# Fitting an antibody to a Klebsiella regulatory protein

A surface that mixes charged and oily side chains poses an awkward chemical problem. A binder has to cover the oily parts without cutting the charges off from water, unless it can offer them partners. Our target, a regulatory protein from Klebsiella, presents such a surface, built from helices and the loops between them.

The target sequence, which may be one domain of the protein: MAKTDEVVSAKMIPVVQGIVDWIEAHIFDTLSVSAIAKKSGYSHWYFQRQFAMVTGCTLASYVSRRKMTIATIYLTQTQASIQSISQCLGYEGQAAFCRTFHRHFGMSPTRYRRDTPGKESNLHIPCGWG

The starting antibody, as heavy-chain and light-chain variable domains: VH: QVQLVQSGAEVKKPGESVKVSCKASGYTSIFSIMHWVRQAPGQGLEWMGWIFNGDGETQYNEKFKGRVTITADKSTSTAYMELSSLRSEDTAVYYCARDRRLSLYWGQGTTVTVSS VL: DIQMTQSPSSLSASVGDRVTITCKASQNFIPLAAWYQQKPGKAPKLLISSVSILQSGVPSRFSGSGSGTDFTLTISSLQPEDFATYFCQQRYKTTVTFGQGTKVEIK

The structures here, and every effect on binding, come from computer prediction and not from the lab bench. Residues are numbered sequentially along each chain, not by an antibody numbering scheme. Each trial makes one or more swaps in the current lead, initially the starting design, and is judged against it.

## 1. What does heavy-chain F31Y do?

It comes out about level in the prediction, so the swap is not kept. In CDR-H1, F31 rests against target G18. Tyrosine keeps that contact, reaches V15, I19 and S40, and hydrogen-bonds to the S40 backbone, while heavy-chain I30 meets target P14. The added hydroxyl suits a spot where nonpolar side chains border exposed backbone, but the contacts don't explain why no gain follows.

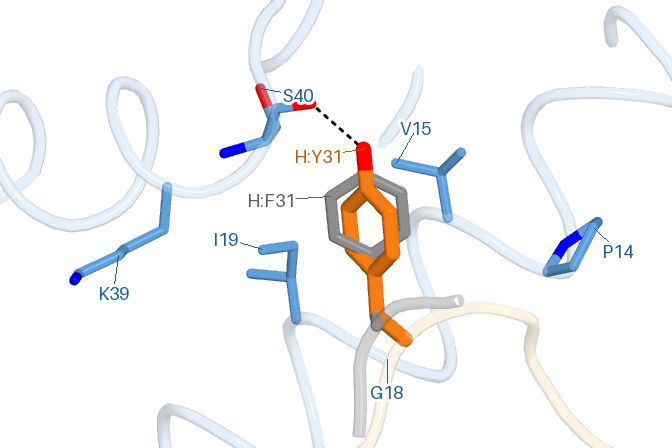
Heavy-chain F31Y with target V15, G18, I19 and S40, showing the old side chain in gray, the new one in orange and target residues in blue. Throughout, dashed lines are the polar contacts of just the one model drawn; the text counts only contacts that most of the models share.

## 2. How does light-chain K93R fare?

Predicted binding is essentially unchanged, and lysine stays. This CDR-L3 position forms a salt bridge with target D29 as either lysine or arginine. Elsewhere, heavy-chain S32 settles against target G18. The aspartate seems content with either positive partner.

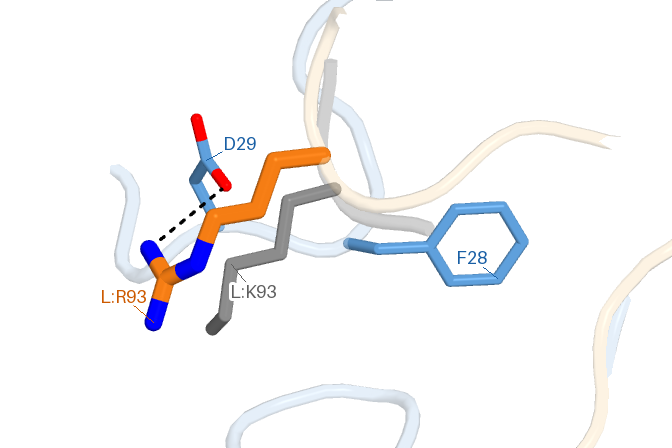
Light-chain K93R with target F28 and D29.

## 3. What comes of light-chain L32I?

The variant is expected to bind about as well as the current lead, which stands. L32, in CDR-L1, lies against a hydrophobic patch of target F28, I70, I73 and Y74. Isoleucine branches closer to the backbone and holds only I70 and I73. The patch apparently tolerates some change in shape from a nonpolar partner.

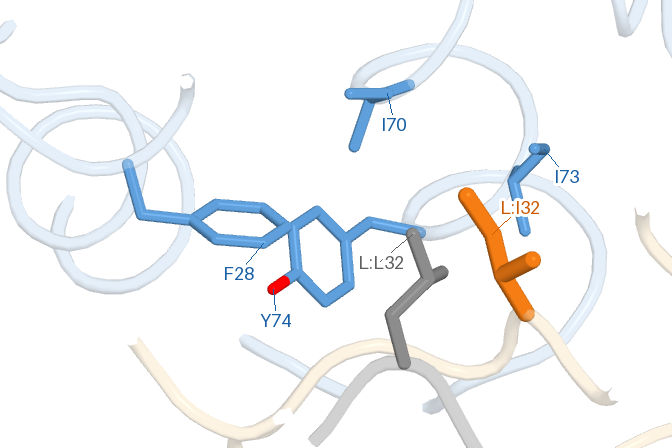
Light-chain L32I with target F28, I70, I73 and Y74.

## 4. What happens with heavy-chain G54R?

This design is expected to be a stronger binder and becomes the current lead. Glycine at this CDR-H2 position has no lasting contact with the target. Arginine stretches across to V15 and hydrogen-bonds to the backbone of S40, and heavy-chain S32 gains contact with target G18. Backbone carbonyls near the end of a helix often lack partners, so a long, positively charged hydrogen-bond donor is a plausible match.

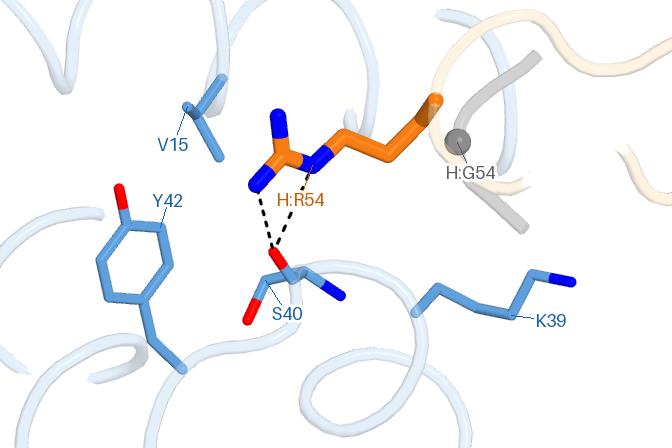
Heavy-chain G54R with target V15, K39, S40 and Y42.

## 5. Where does heavy-chain S32A+I33R land?

It comes out far behind in the prediction and is dropped. In the current lead, these CDR-H1 neighbours face a target helix: S32 touches G18 and hydrogen-bonds to D21, while I33 leans on W22. After the swaps, the complex cannot be placed reliably, so there are no new contacts to read. Losing the hydroxyl or forcing a long, charged side chain into a nonpolar spot could each be responsible.

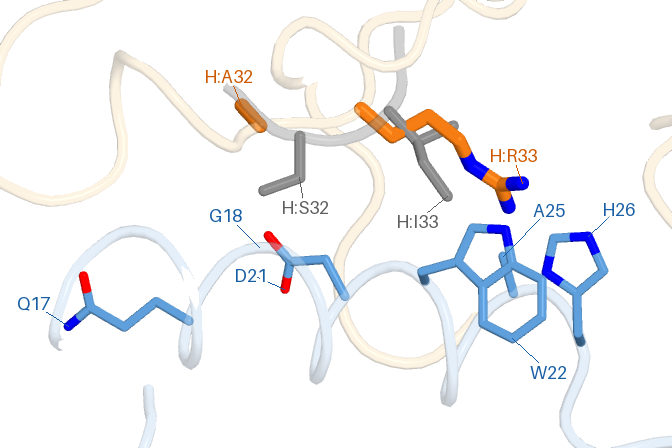
Heavy-chain S32A+I33R with target G18, D21 and W22.

## 6. What is the effect of heavy-chain R101T?

The result is expected to be a weaker binder, so arginine remains. R101, in CDR-H3, lies along target I125, whereas the shorter threonine meets L123. Heavy-chain F52 also leaves target G18, and light-chain S52 loses its hydrogen bond to target Q77. Arginine's length may matter here, since its hydrocarbon stem can cover a nonpolar residue at some distance.

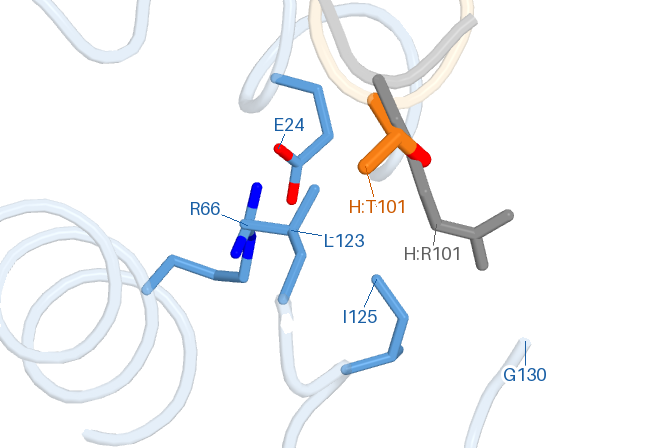
Heavy-chain R101T with target L123, I125 and G130.

## 7. How does heavy-chain I33F compare?

It falls behind in the prediction and is set aside. Phenylalanine keeps isoleucine's contact with target W22 and adds A25 and H26. However, heavy-chain S32 comes away from target D21, heavy-chain W50 leaves target H26, and light-chain framework residue G66 loses its backbone hydrogen bond with target Q77. The larger ring probably makes its contacts at its neighbours' expense.

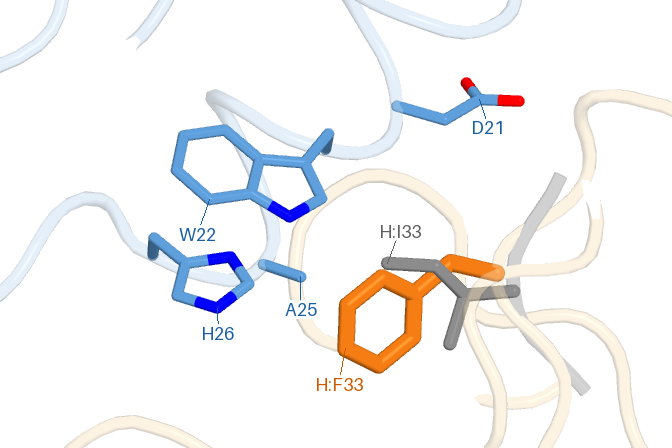
Heavy-chain I33F with target D21, W22, A25 and H26.

## 8. What follows from heavy-chain D55G?

A weaker binder is expected, and the aspartate is retained. D55, in CDR-H2, forms a salt bridge with target K39 that glycine cannot replace. Heavy-chain E57 gains a hydrogen bond to target W22, but the CDR-H3 arginines lose their hold on target I125 and G130, and light-chain F29 leaves target C88. The missing charge is the simplest explanation, though a more flexible loop may contribute.

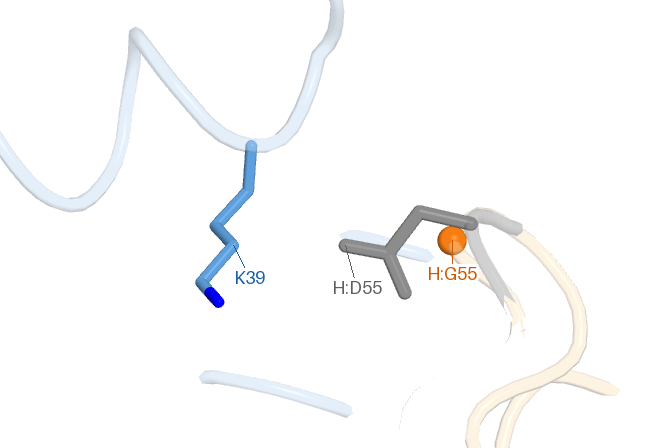
Heavy-chain D55G with target K39.

## 9. What about heavy-chain F31Y + light-chain V51I?

The pair comes out ahead in the prediction, and both swaps join the current lead. F31 has no consistent contact by this stage, while Y31 again meets target V15, G18, I19 and S40 and bonds to the S40 backbone. Heavy-chain R54 now lies against target K39 and S40 and bonds to the K39 backbone, although heavy-chain S32 lets go of target G18 and D21. In CDR-L2, position 51 only grazes target I73 and Q77 before and after, and loses a faint contact with T78.

Tyrosine and arginine may support each other at this end of the helix. Still, F31Y made no difference before R54 arrived, and V51I is never tried alone, so neither swap can claim the gain.

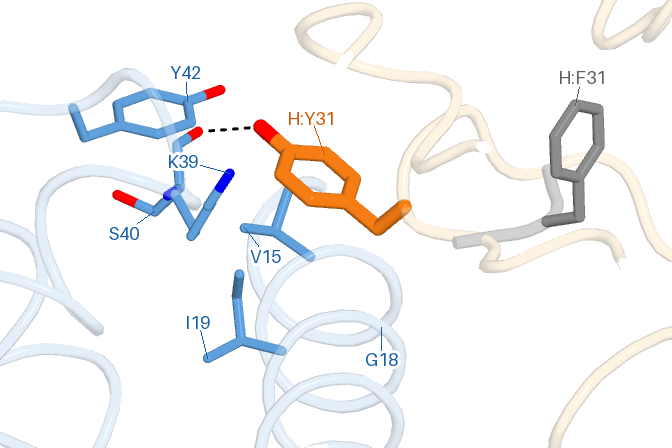
Heavy-chain F31Y with target V15, G18, I19 and S40, the old binder laid onto the new pose.

## 10. What does light-chain P31W bring?

The prediction puts it on a par with the current lead, which keeps its proline. Either residue at this CDR-L1 position merely brushes target Y74, and elsewhere heavy-chain R100 moves against target D21. A large aromatic ring presumably offers little when it has almost no surface to cover.

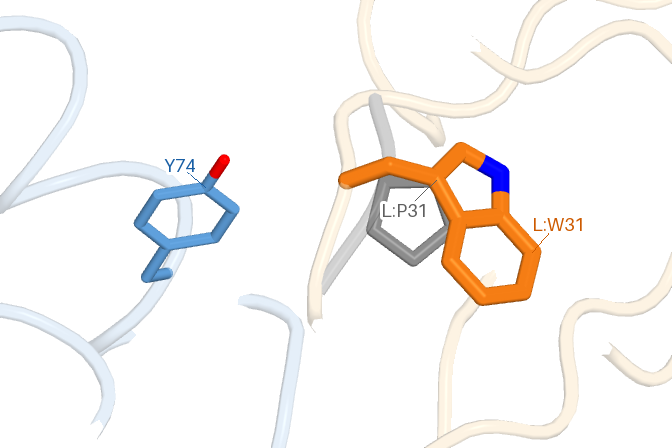
Light-chain P31W with target Y74.

## 11. How does heavy-chain S29Q turn out?

Expected binding stays about the same, and the swap is not adopted. S29, in CDR-H1, just skims target P14, and the longer glutamine finds no regular partner. Heavy-chain R100 again gains contact with target D21. Position 29 appears to lie on the rim, where either polar residue can face water.

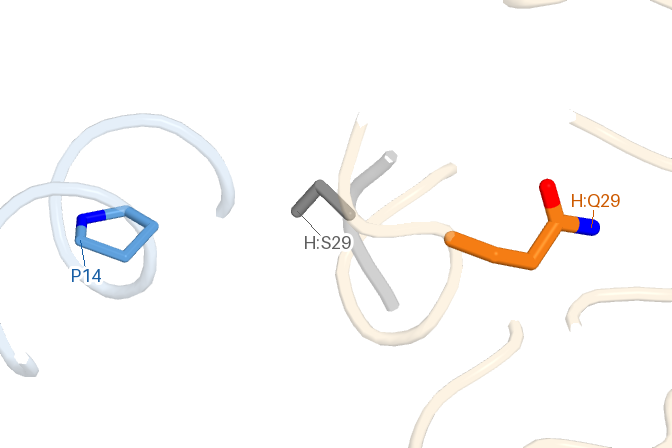
Heavy-chain S29Q with target P14.

## 12. What does heavy-chain I33W+R100Q do?

This pair is expected to make a weaker binder and is discarded. Tryptophan touches target A25 in place of W22. In CDR-H3, glutamine gives up arginine's hydrogen bond to the target G130 backbone and only just reaches D21. The antibody shifts: light-chain I30 gains target F28 and I70, while heavy-chain L102 leaves target I27 and F28. Crowding at position 33 would fit the phenylalanine result, but the lost arginine could matter as much.

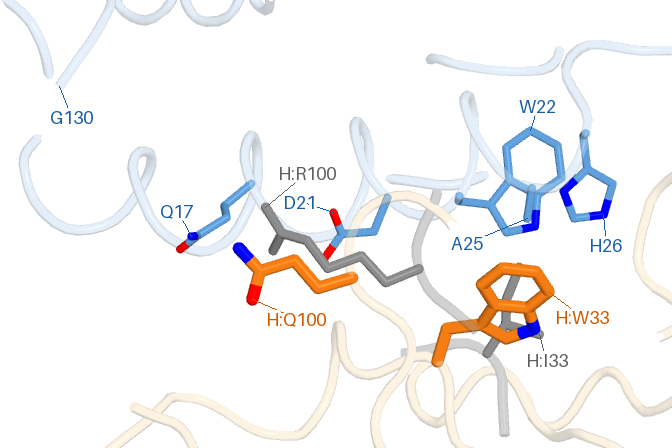
Heavy-chain I33W+R100Q with target D21, W22, A25 and G130.

## 13. Where does heavy-chain F52Q leave the design?

It finishes far behind in the prediction, so phenylalanine stays. F52, in CDR-H2, sits against target W22 and K39, and glutamine keeps only W22. Heavy-chain R54 no longer lies along target K39 and S40, though it gains a bond to the S40 backbone. Heavy-chain R101 also ends up near target R66, a like charge. The flat ring likely braces this region by covering tryptophan and lysine together, which a flexible amide does poorly.

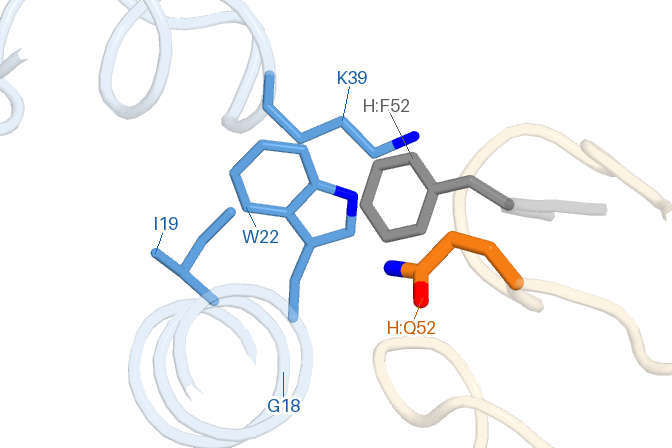
Heavy-chain F52Q with target G18, I19, W22 and K39.

## 14. What happens with heavy-chain R54G?

Restoring glycine is expected to give a weaker binder, and R54 is kept. The swap removes hydrogen bonds to the backbone of target K38 and K39, along with packing against K39 and S40. Heavy-chain Y31 also loses target I19 and S40, hydrogen bond included. New contacts from heavy-chain S29 to target Q17 and heavy-chain W50 to target H26 apparently do not compensate. This supports the idea that arginine helps seat the tyrosine.

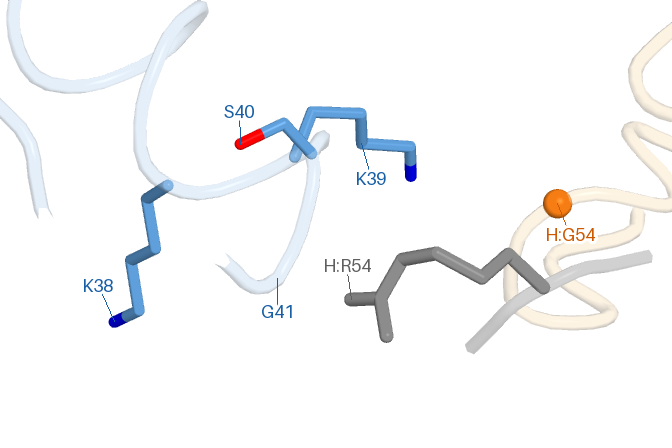
Heavy-chain R54G with target K38, K39, S40 and G41.

## 15. How does light-chain S50A fare?

It comes out ahead in the prediction and takes over as the current lead. Both serine and alanine at this CDR-L2 position touch target L123. With alanine, light-chain I51 settles against target Y74 and light-chain S52 against target Q77, while heavy-chain L102 leaves target I27 and F28. A hydroxyl is costly to bury beside leucine, so removing it may let the loop sit more snugly.

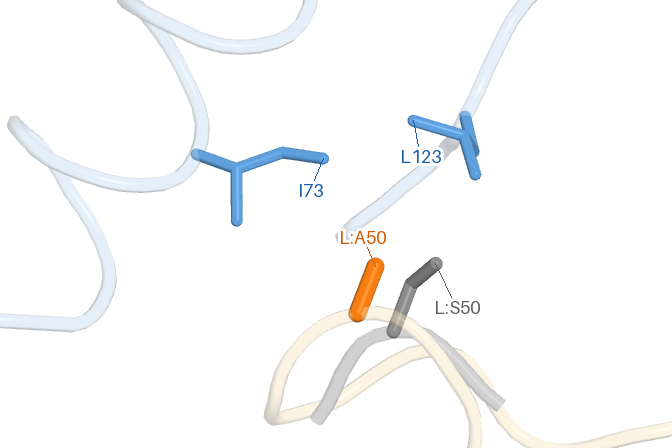
Light-chain S50A with target I73 and L123.

## 16. What comes of light-chain F29K?

The prediction shows no real change, and the current lead stands. F29, in CDR-L1, has only a glancing contact with target C88. Lysine makes no stable contact, and neighbouring light-chain I30 picks up C88. That such different side chains perform alike suggests this position contributes little.

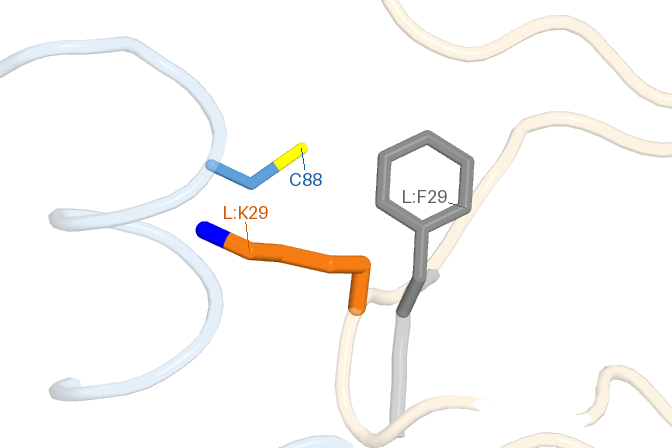
Light-chain F29K with target C88.

## 17. What is the effect of heavy-chain D99E?

The variant is expected to be a weaker binder and is not kept. D99, in CDR-H3, sits at the edge of contact with target D21 and A25. Glutamate presses against A25, as does light-chain R91, which also bonds to the A25 backbone. These added contacts don't explain the decline, though a longer acid may be harder to accommodate near target D21.

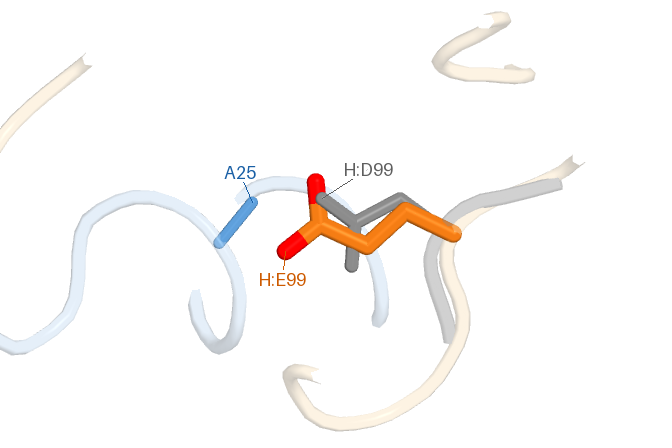
Heavy-chain D99E with target A25.

## What this target wants from a binder

The best design comes from trial 15 and carries heavy-chain F31Y+G54R and light-chain S50A+V51I. It is expected to be a far stronger binder than the starting antibody, though its modelled interface is only moderately confident.

Its sequence: VH: QVQLVQSGAEVKKPGESVKVSCKASGYTSIYSIMHWVRQAPGQGLEWMGWIFNRDGETQYNEKFKGRVTITADKSTSTAYMELSSLRSEDTAVYYCARDRRLSLYWGQGTTVTVSS VL: DIQMTQSPSSLSASVGDRVTITCKASQNFIPLAAWYQQKPGKAPKLLISAISILQSGVPSRFSGSGSGTDFTLTISSLQPEDFATYFCQQRYKTTVTFGQGTKVEIK

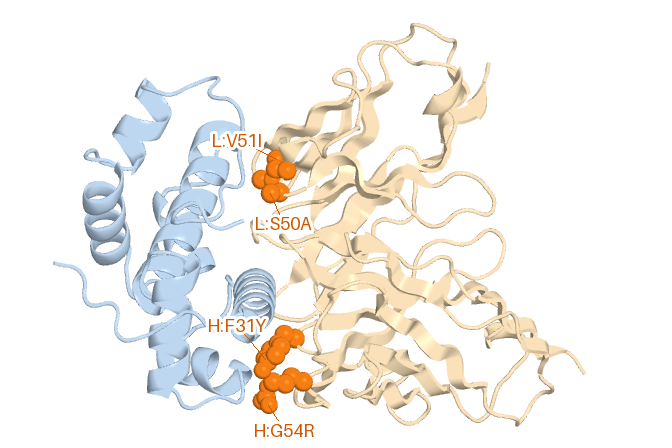
The final complex, with the target in pale blue, the binder in pale orange and side chains that differ from the start as orange spheres.

The predictions put the most weight on the target helix carrying W22 and the stretch from K38 to G41. There they favor an aromatic ring at heavy-chain 52 to cover W22 and K39, an acid at heavy-chain 55 to pair with K39, and arginine at heavy-chain 54 to bond to exposed backbone. Heavy-chain Y31 fits alongside, although its own share of the gain is unresolved. Heavy-chain E57 adds a salt bridge to target K39, and heavy-chain R98 and R100 pair with target D21, but none is tested alone.

Around target L123 and I125, the predictions favor a small nonpolar residue at light-chain 50 and arginine's reach at heavy-chain 101. Light-chain I30, L32 and I51 cover the nonpolar surface around target Y74. Heavy-chain 29 and light-chain 29 and 31 look permissive, and light-chain 93 accepts lysine or arginine.

The predictions argue against making heavy-chain F52 polar, stripping heavy-chain R54 or D55 down to glycine, and lengthening heavy-chain D99. They also favor keeping the compact isoleucine at heavy-chain 33, since every design with a bulkier or charged residue there falls behind.